Researcher: The target is UPF0235 protein ASD45_18415 from Hyphomicrobiales, possibly just one domain of it: MNPRPWLAVAGGVMLEVRLTPKGGRDAIDGVETLSDGRSVLKVRVRAAPREGEANEALCRLIAKSLSVALRDVALTGGATSRVKRLTISGDAPRLIAALEKLGASR

The starting nanobody, numbered sequentially along its chain, is: QVQLVETGGGLVQPGGSLRLSCTASGFYISFAYMNWVRQAPGKGLEWLSGISPFEGTTSYADSVKGRFTISRDNAKNTLYLQMNSLQPDDTAVYFCARSLFPPSSGSIENMDYWGQGTQVTVSS

Predicted structure:
């Protein structure tokens, strides 16, 4: 019984991410359930932990991984936190299908 | 804490120009969808213009296209609306607002934070 870190809404999806800066490479490492029961998509970026750089690298990686334009990704929460909230504009069923594949990464 | 503060409203004659500012705190406007919305006396809210995160793709309602220009200064975390060729019908309270998604068909339902508004009055 694993809640998903994403939710379909009108206009697209909302997504929660745990971002690790200076992670050696830009990668999506699947879904993690936090100790409080929330689920996050684990993401590493090479960018330094300066918030503007790491946040931009996160949004670019998500856009590339979901095949959306960068303008379709917004950071709506957690700018100074490791747990970030993103909104991704687009067709929610297509976006969720792509997110299911990313969360099942091997 | 998210806060949006509009300034620059006032009284202007028909045909005149005015520039509104909206200073944001608690988030970076370069990562967000930012919008201008107005409410004329006795009317509902009307979406006017938006700017996307990052590349700053702009969009406009037909009623203001060609007269109003949205822009931002990321270093000052400030959103702008340049309003030219103002008419009495542009008299309204003007708000800046952050949205979770770009507004579809001018909808305002995805706006999660709003400023207090600034009055613009176009009268001779």
């Amino acid at each position: 019984m694993n809640p998903r870190p994403w939710l379909a809404v009108a206009g697209g999806v909302m997504l929660e991410v745990r971002l690790t800066p200076k992670g050696g490479r830009d990668a999506i490492d699947g879904v993690e359930t936090l100790s409080d029961g929330r689920s996050v998509l684990k993401v590493r970026v090479r960018a330094a932990p300066r918030e503007g750089e790491a946040n931009e690298a996160l949004c670019r990686l998500i856009a590339k991984s979901l095949s959306v334009a960068l303008r379709d990704v917004a950071l709506t929460g957690g700018a100074t936190s490791r747990v970030k909230r993103l909104t991704i504009s687009g067709d929610a069923p297509r976006l969720i299908a792509a997110l299911e594949k990313l969360g099942a990464s091997r | 804490q998210v806060q949006l503060v509009e300034t620059g409203g006032g009284l202007v004659q028909p045909g005149g120009s005015l520039r509104l500012s909206c200073t944001a705190s608690g988030f970076y406007i370069s990562f967000a969808y930012m919008n201008w919305v107005r409410q004329a006396p006795g009317k509902g809210l009307e979406w006017l213009s938006g700017i996307s995160p990052f590349e700053g793709t702009t969009s406009y309602a037909d009623s203001v296209k060609g007269r109003f220009t949205i822009s931002r200064d990321n270093a000052k975390n400030t959103l702008y609306l340049q309003m030219n060729s103002l008419q009495p019908d542009d008299t309204a309270v003007y708000f800046c607002a952050r949205s979770l998604f770009p507004p579809s068909s001018g909808s305002i339902e995805n706006m999660d934070y709003w400023g207090q508004g600034t009055q613009v009055t176009v009268s001779s």

Where do they meet?

Modeller: Mostly along the target's strands. Binder Phe31 in CDR1 pairs backbones with target Leu75, binder Phe101 in CDR3 lies between target stretches Val9 to Gly12 and Thr87 to Ser89, and CDR2 faces helical target residues including Leu70 and Arg71. None of these binders has been made or assayed; structures and outcomes alike are computed.

Researcher: What does binder Asn110 to Tyr do?

Modeller: The modelled interaction gets stronger. In CDR3, asparagine only grazes target Ala10, whereas the longer tyrosine hydrogen-bonds to that loop residue's backbone. This variant becomes the working design.

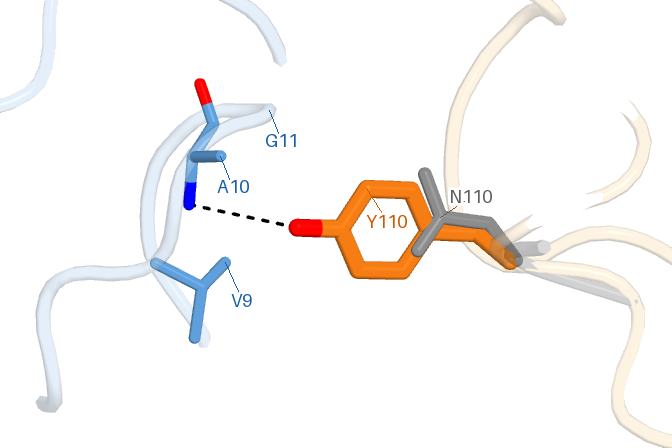
Asn110 to Tyr beside target Val9, Ala10 and Gly11, with the old side chain gray, the new one orange and target residues blue. In every panel, a dashed line is a polar contact in that particular model; some don't hold up in repeat predictions, and the text doesn't count them.

Researcher: And binder Ser52 to Glu, in CDR2?

Modeller: It is predicted to be damaging, so serine stays. Glutamate rests against target Arg71, which serine hardly reaches, but binder Pro53 loses target Ala74 and binder Tyr110 loses its hydrogen bond. Those losses may outweigh the gain.

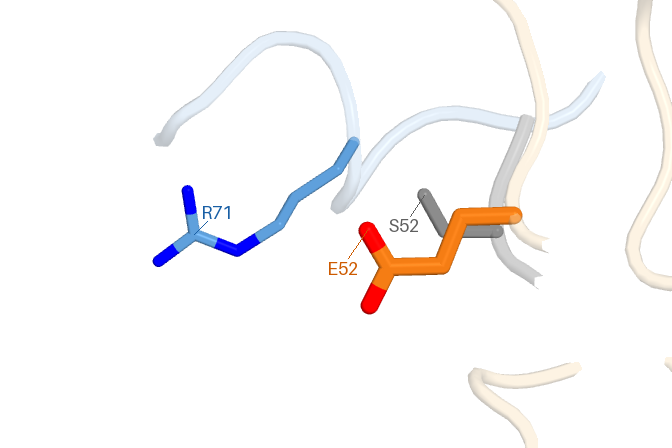
Ser52 to Glu beside target Arg71.

Researcher: What about binder Glu55 to Phe with Phe101 to Val?

Modeller: The modelled interaction gets much weaker. In the working design, Glu55 forms a salt bridge with target Arg71 and Phe101 spans a loop and strands. The variant has no reliable placement, and neither mutation can be blamed separately.

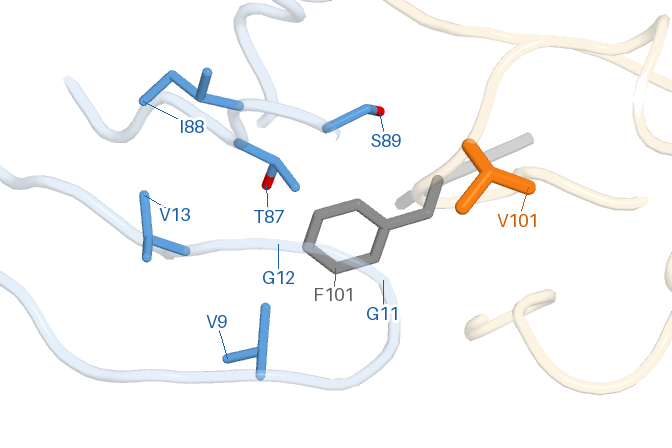
Phe101 to Val among target Val9, Gly11, Thr87 and Ile88.

Researcher: Binder Glu55 to Trp, alone?

Modeller: That is predicted to be severely damaging. Tryptophan gives up both the packing and the salt bridge with target Arg71 and finds no lasting partner, suggesting that an acid suits this spot better than a bulky ring.

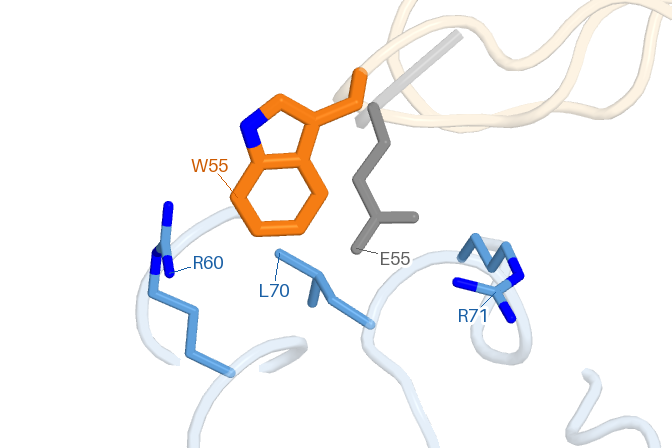
Glu55 to Trp near target Arg60, Leu70 and Arg71.

Researcher: How does binder Pro102 to Arg fare?

Modeller: This CDR3 mutation is predicted to be advantageous and joins the working design. Arginine keeps proline's contact with target Ser89, adds a backbone hydrogen bond to it, and forms a salt bridge with target Asp72. Binder Phe101 also gains target Val13 and Met14, and binder Tyr28 hydrogen-bonds to target Glu51. Together these apparently outweigh the nearby positive charge of target Arg71.

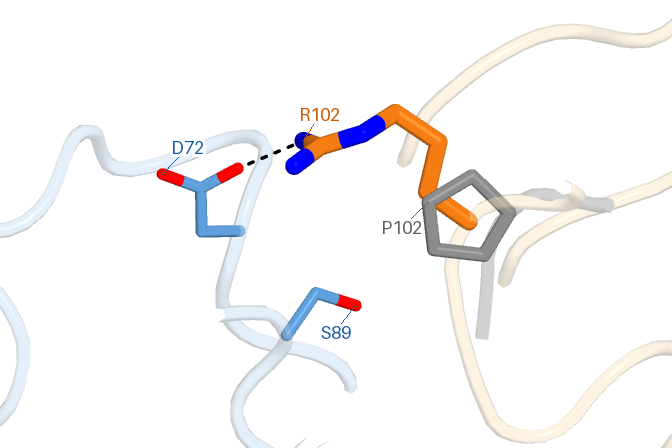
Pro102 to Arg beside target Asp72 and Ser89.

Researcher: And binder Pro53 to Leu?

Modeller: The modelled interaction becomes far weaker. Leucine keeps proline's contact with target Ala74 and adds target Arg71, with some new packing elsewhere. However, the binder loses Glu55's salt bridge, Tyr33's hydrogen bond to target Ser89 and Phe101's contact with target Met14. Proline's rigidity may keep CDR2 and its neighbours aligned.

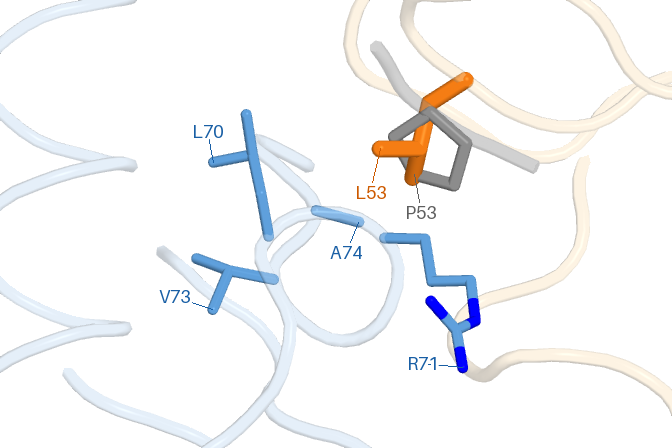
Pro53 to Leu near target Arg71 and Ala74.

Researcher: What happens with binder Arg98 to Tyr?

Modeller: It weakens the modelled interaction. Arginine, at the base of CDR3, lies against target Thr76 and hydrogen-bonds to its backbone; tyrosine merely brushes target Leu75 and Thr76. The stiff ring probably cannot reproduce that reach. Binder Tyr33, Glu55 and Leu100 also lose interactions, although Tyr33 gains packing against target Arg71.

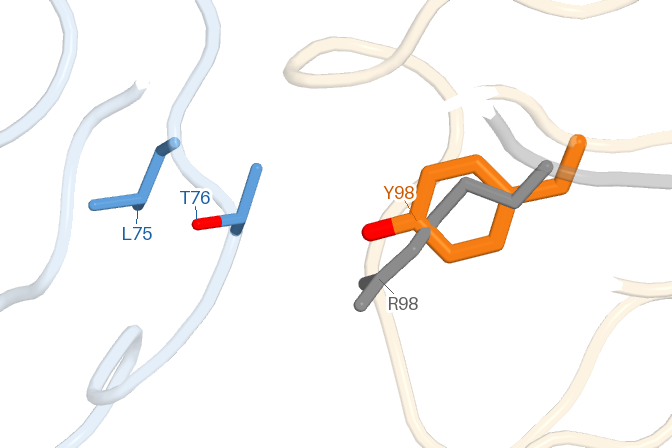
Arg98 to Tyr beside target Leu75 and Thr76.

Researcher: Binder Glu55 to Met together with Phe101 to Glu?

Modeller: The pair is predicted to be highly damaging, and no dependable complex emerges. One mutation removes the charge paired with target Arg71, and the other brings charge to a largely nonpolar patch. Either or both could be responsible.

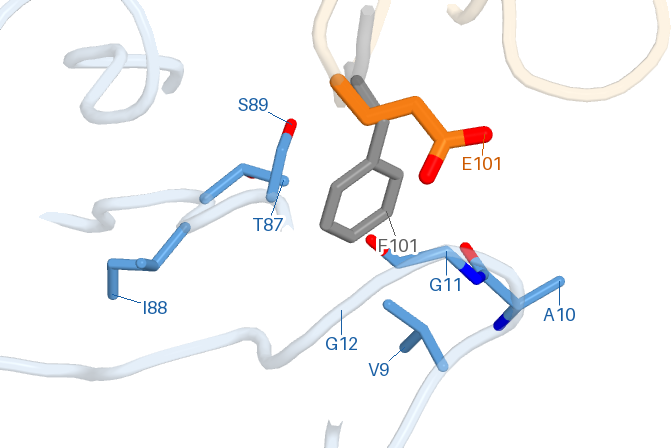
Phe101 to Glu among target Val9, Gly11, Ile88 and Ser89.

Researcher: What about binder Pro53 to Asp?

Modeller: The modelled interaction is much weaker. Proline's contact with target Ala74 gives way to an uncertain arrangement, so there are no new contacts to interpret. As with leucine, losing the ring's constraint may matter.

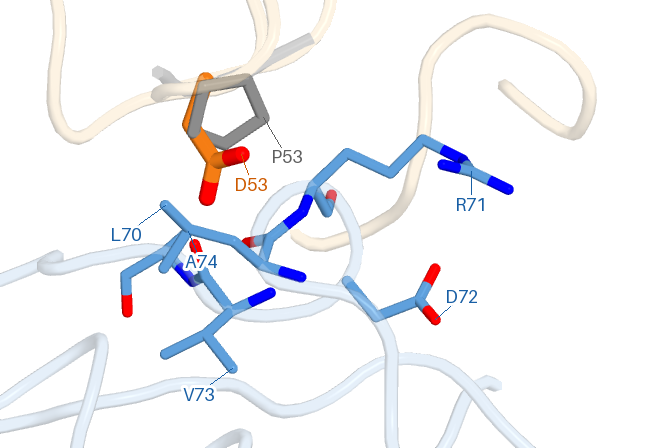
Pro53 to Asp, laid onto the earlier design's pose, near target Arg71, Asp72 and Ala74.

Researcher: And binder Phe101 to Asp by itself?

Modeller: It is predicted to be very damaging, leaving the binder without a trustworthy position. Phenylalanine covers target residues including Val9, Val13, Met14 and Ile88, a surface that a short, charged side chain presumably cannot match.

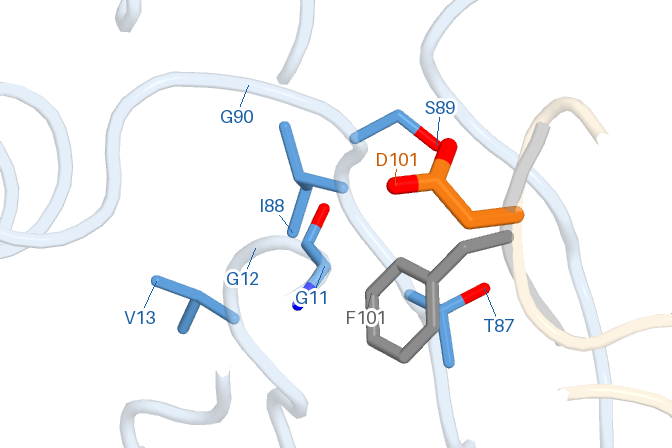
Phe101 to Asp, laid onto the earlier design's pose, near target Val13, Ile88 and Ser89.

Researcher: Suppose binder Gly26 to Met accompanies Arg102 to Thr.

Modeller: The modelled interaction weakens sharply, and the docking is uncertain. Gly26 in CDR1 has no consistent target contact, while Arg102 pairs with target Asp72. Losing that salt bridge is a plausible cause, but replacing glycine could also distort CDR1.

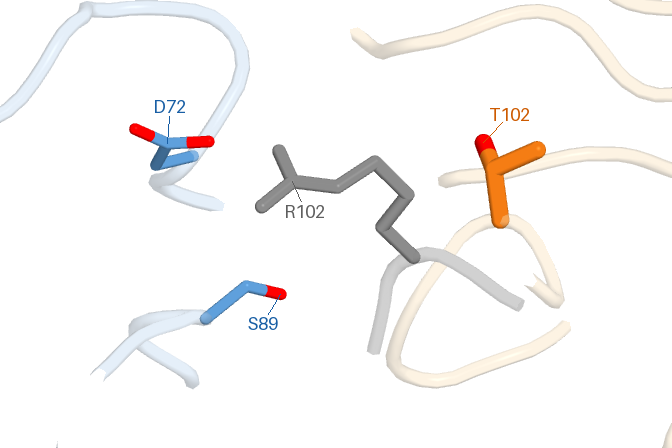
Arg102 to Thr, laid onto the earlier design's pose, beside target Asp72 and Ser89.

Researcher: Binder Glu55 to Tyr with Phe101 to Tyr?

Modeller: This variant is predicted to be strongly damaging. Tyr55 exchanges the packing and salt bridge with target Arg71 for a hydrogen bond to target Arg60. Tyr101 retains most of phenylalanine's contacts but loses target Met14. Their separate contributions are unresolved.

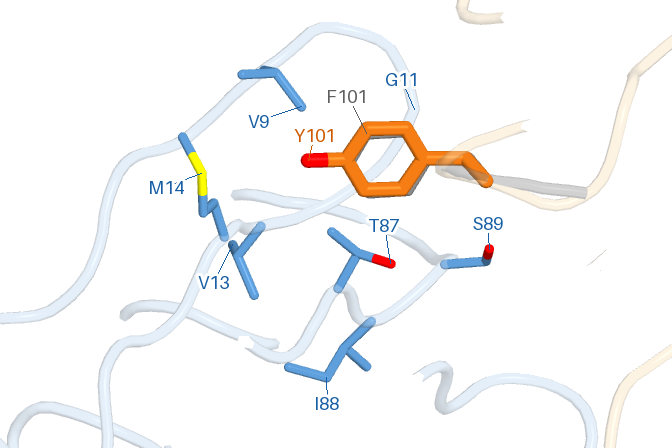
Phe101 to Tyr among target Val9, Val13, Met14 and Ile88.

Researcher: How about binder Ser52 to Glu with Glu55 to Asp?

Modeller: The modelled interaction gets stronger, and both mutations enter the working design. Glu52 now lies against target Arg71 and takes over the salt bridge, while Asp55 still touches that arginine and binder Arg102 gains a hydrogen bond to its backbone. Glu52 alone is unfavourable in the earlier design, which also lacks Arg102, so its effect seems to depend on context. Neither mutation earns sole credit.

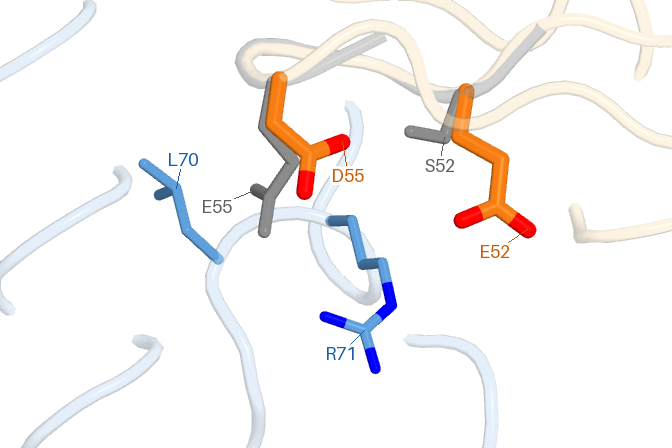
Ser52 to Glu and Glu55 to Asp beside target Leu70 and Arg71.

Researcher: What does binder Phe54 to Val do?

Modeller: It makes the modelled interaction far weaker, with no convincing placement. The CDR2 phenylalanine leans on target Cys59 and Leu70, both in helices, and valine is probably too short to span them.

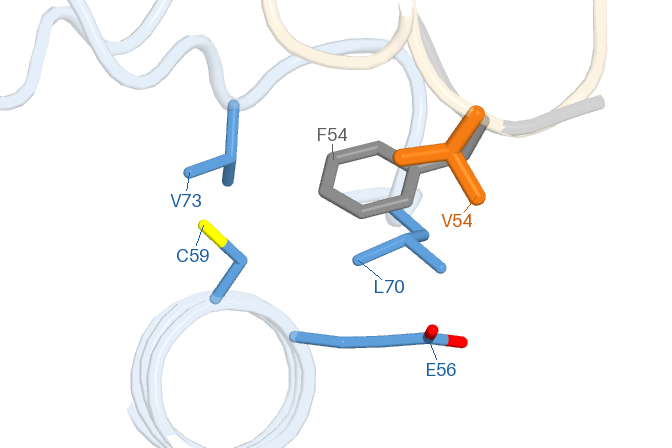
Phe54 to Val, laid onto the earlier design's pose, near target Cys59 and Leu70.

Researcher: And binder Leu100 to Val?

Modeller: That is predicted to be severely damaging. Valine preserves this CDR3 position's contact with target Thr76 and backbone hydrogen bond to target Thr87, but no longer packs against the latter. Shorter reach may contribute, though the contacts hardly explain so large an effect.

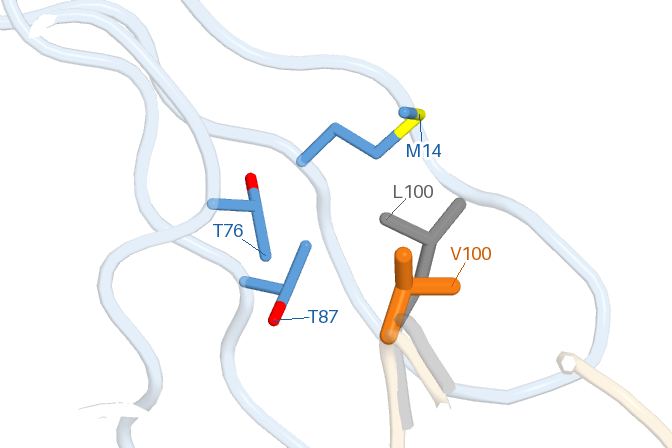
Leu100 to Val near target Met14, Thr76 and Thr87.

Researcher: Binder Phe31 to Thr?

Modeller: The modelled interaction gets much weaker. Phenylalanine nestles against target Asn55, Glu56 and Leu75, whereas threonine holds no stable contact, losing even the backbone bond to Leu75. The ring may help position that backbone.

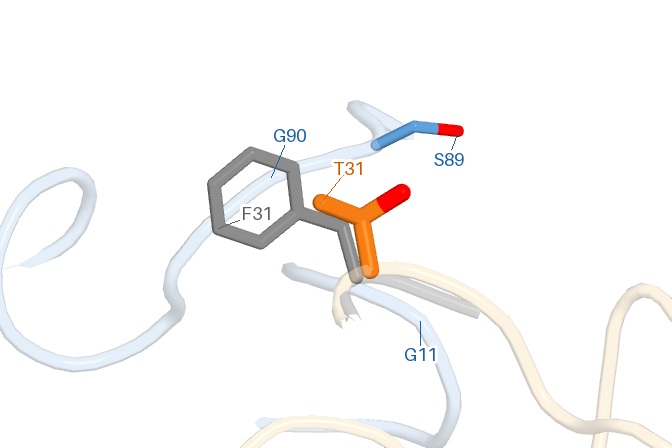
Phe31 to Thr, with the old binder laid onto the new pose and target Gly11, Ser89 and Gly90 drawn.

Researcher: And binder Phe31 to His?

Modeller: It is predicted to be damaging, though less so than threonine. Histidine keeps target Asn55 and the backbone bond, but loses packing against target Glu56 and Leu75, while binder Pro53 gains target Arg71. A smaller, more polar ring seems only a partial substitute.

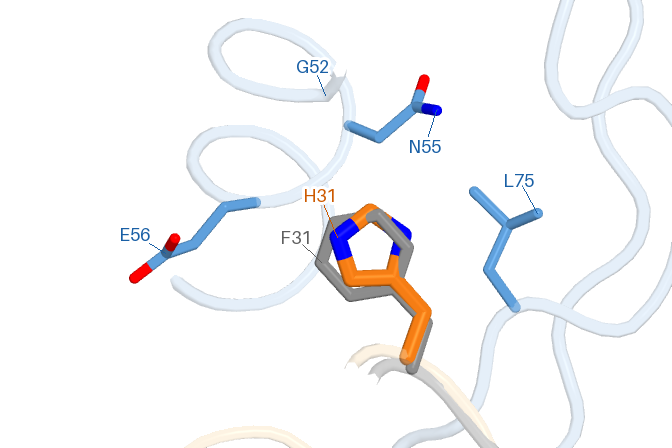
Phe31 to His near target Asn55, Glu56 and Leu75.

Researcher: Which design comes out best overall?

Modeller: The working design carrying Ser52 to Glu, Glu55 to Asp, Pro102 to Arg and Asn110 to Tyr. Its modelled interaction is far stronger than the starting nanobody's, and its interface is confidently predicted. Its sequence is: QVQLVETGGGLVQPGGSLRLSCTASGFYISFAYMNWVRQAPGKGLEWLSGIEPFDGTTSYADSVKGRFTISRDNAKNTLYLQMNSLQPDDTAVYFCARSLFRPSSGSIEYMDYWGQGTQVTVSS

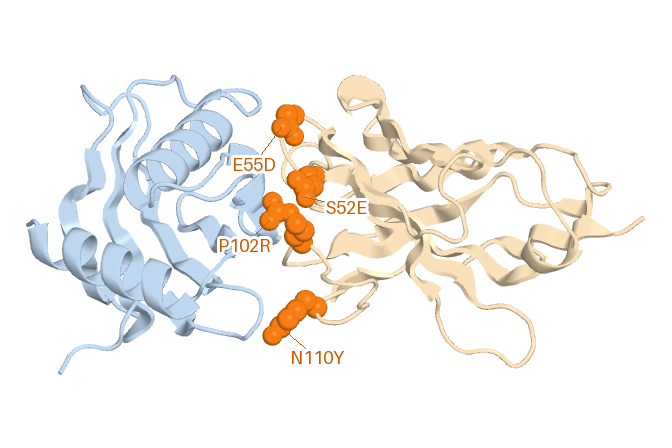
The whole final complex, with the target pale blue, the binder pale orange and side chains that differ from the start as orange spheres.

Researcher: So what does this target want from a binder?

Modeller: The predictions favor a nonpolar core on the binder: phenylalanines at 31, 54 and 101, leucine at 100 and proline at 53. Around it, they favor binder Arg98 and Tyr110 hydrogen-bonding to the target's backbone, binder Arg102 pairing with target Asp72, and binder Glu52 and Asp55 together facing target Arg71. Binder Tyr33 also supplies hydrogen bonds, though no variant probes it.

They disfavor shrinking the nonpolar side chains, putting an acid at 101, replacing Pro53, or placing an aromatic ring at 55 or 98. Extra packing appears to be a poor trade when it costs existing hydrogen bonds or salt bridges.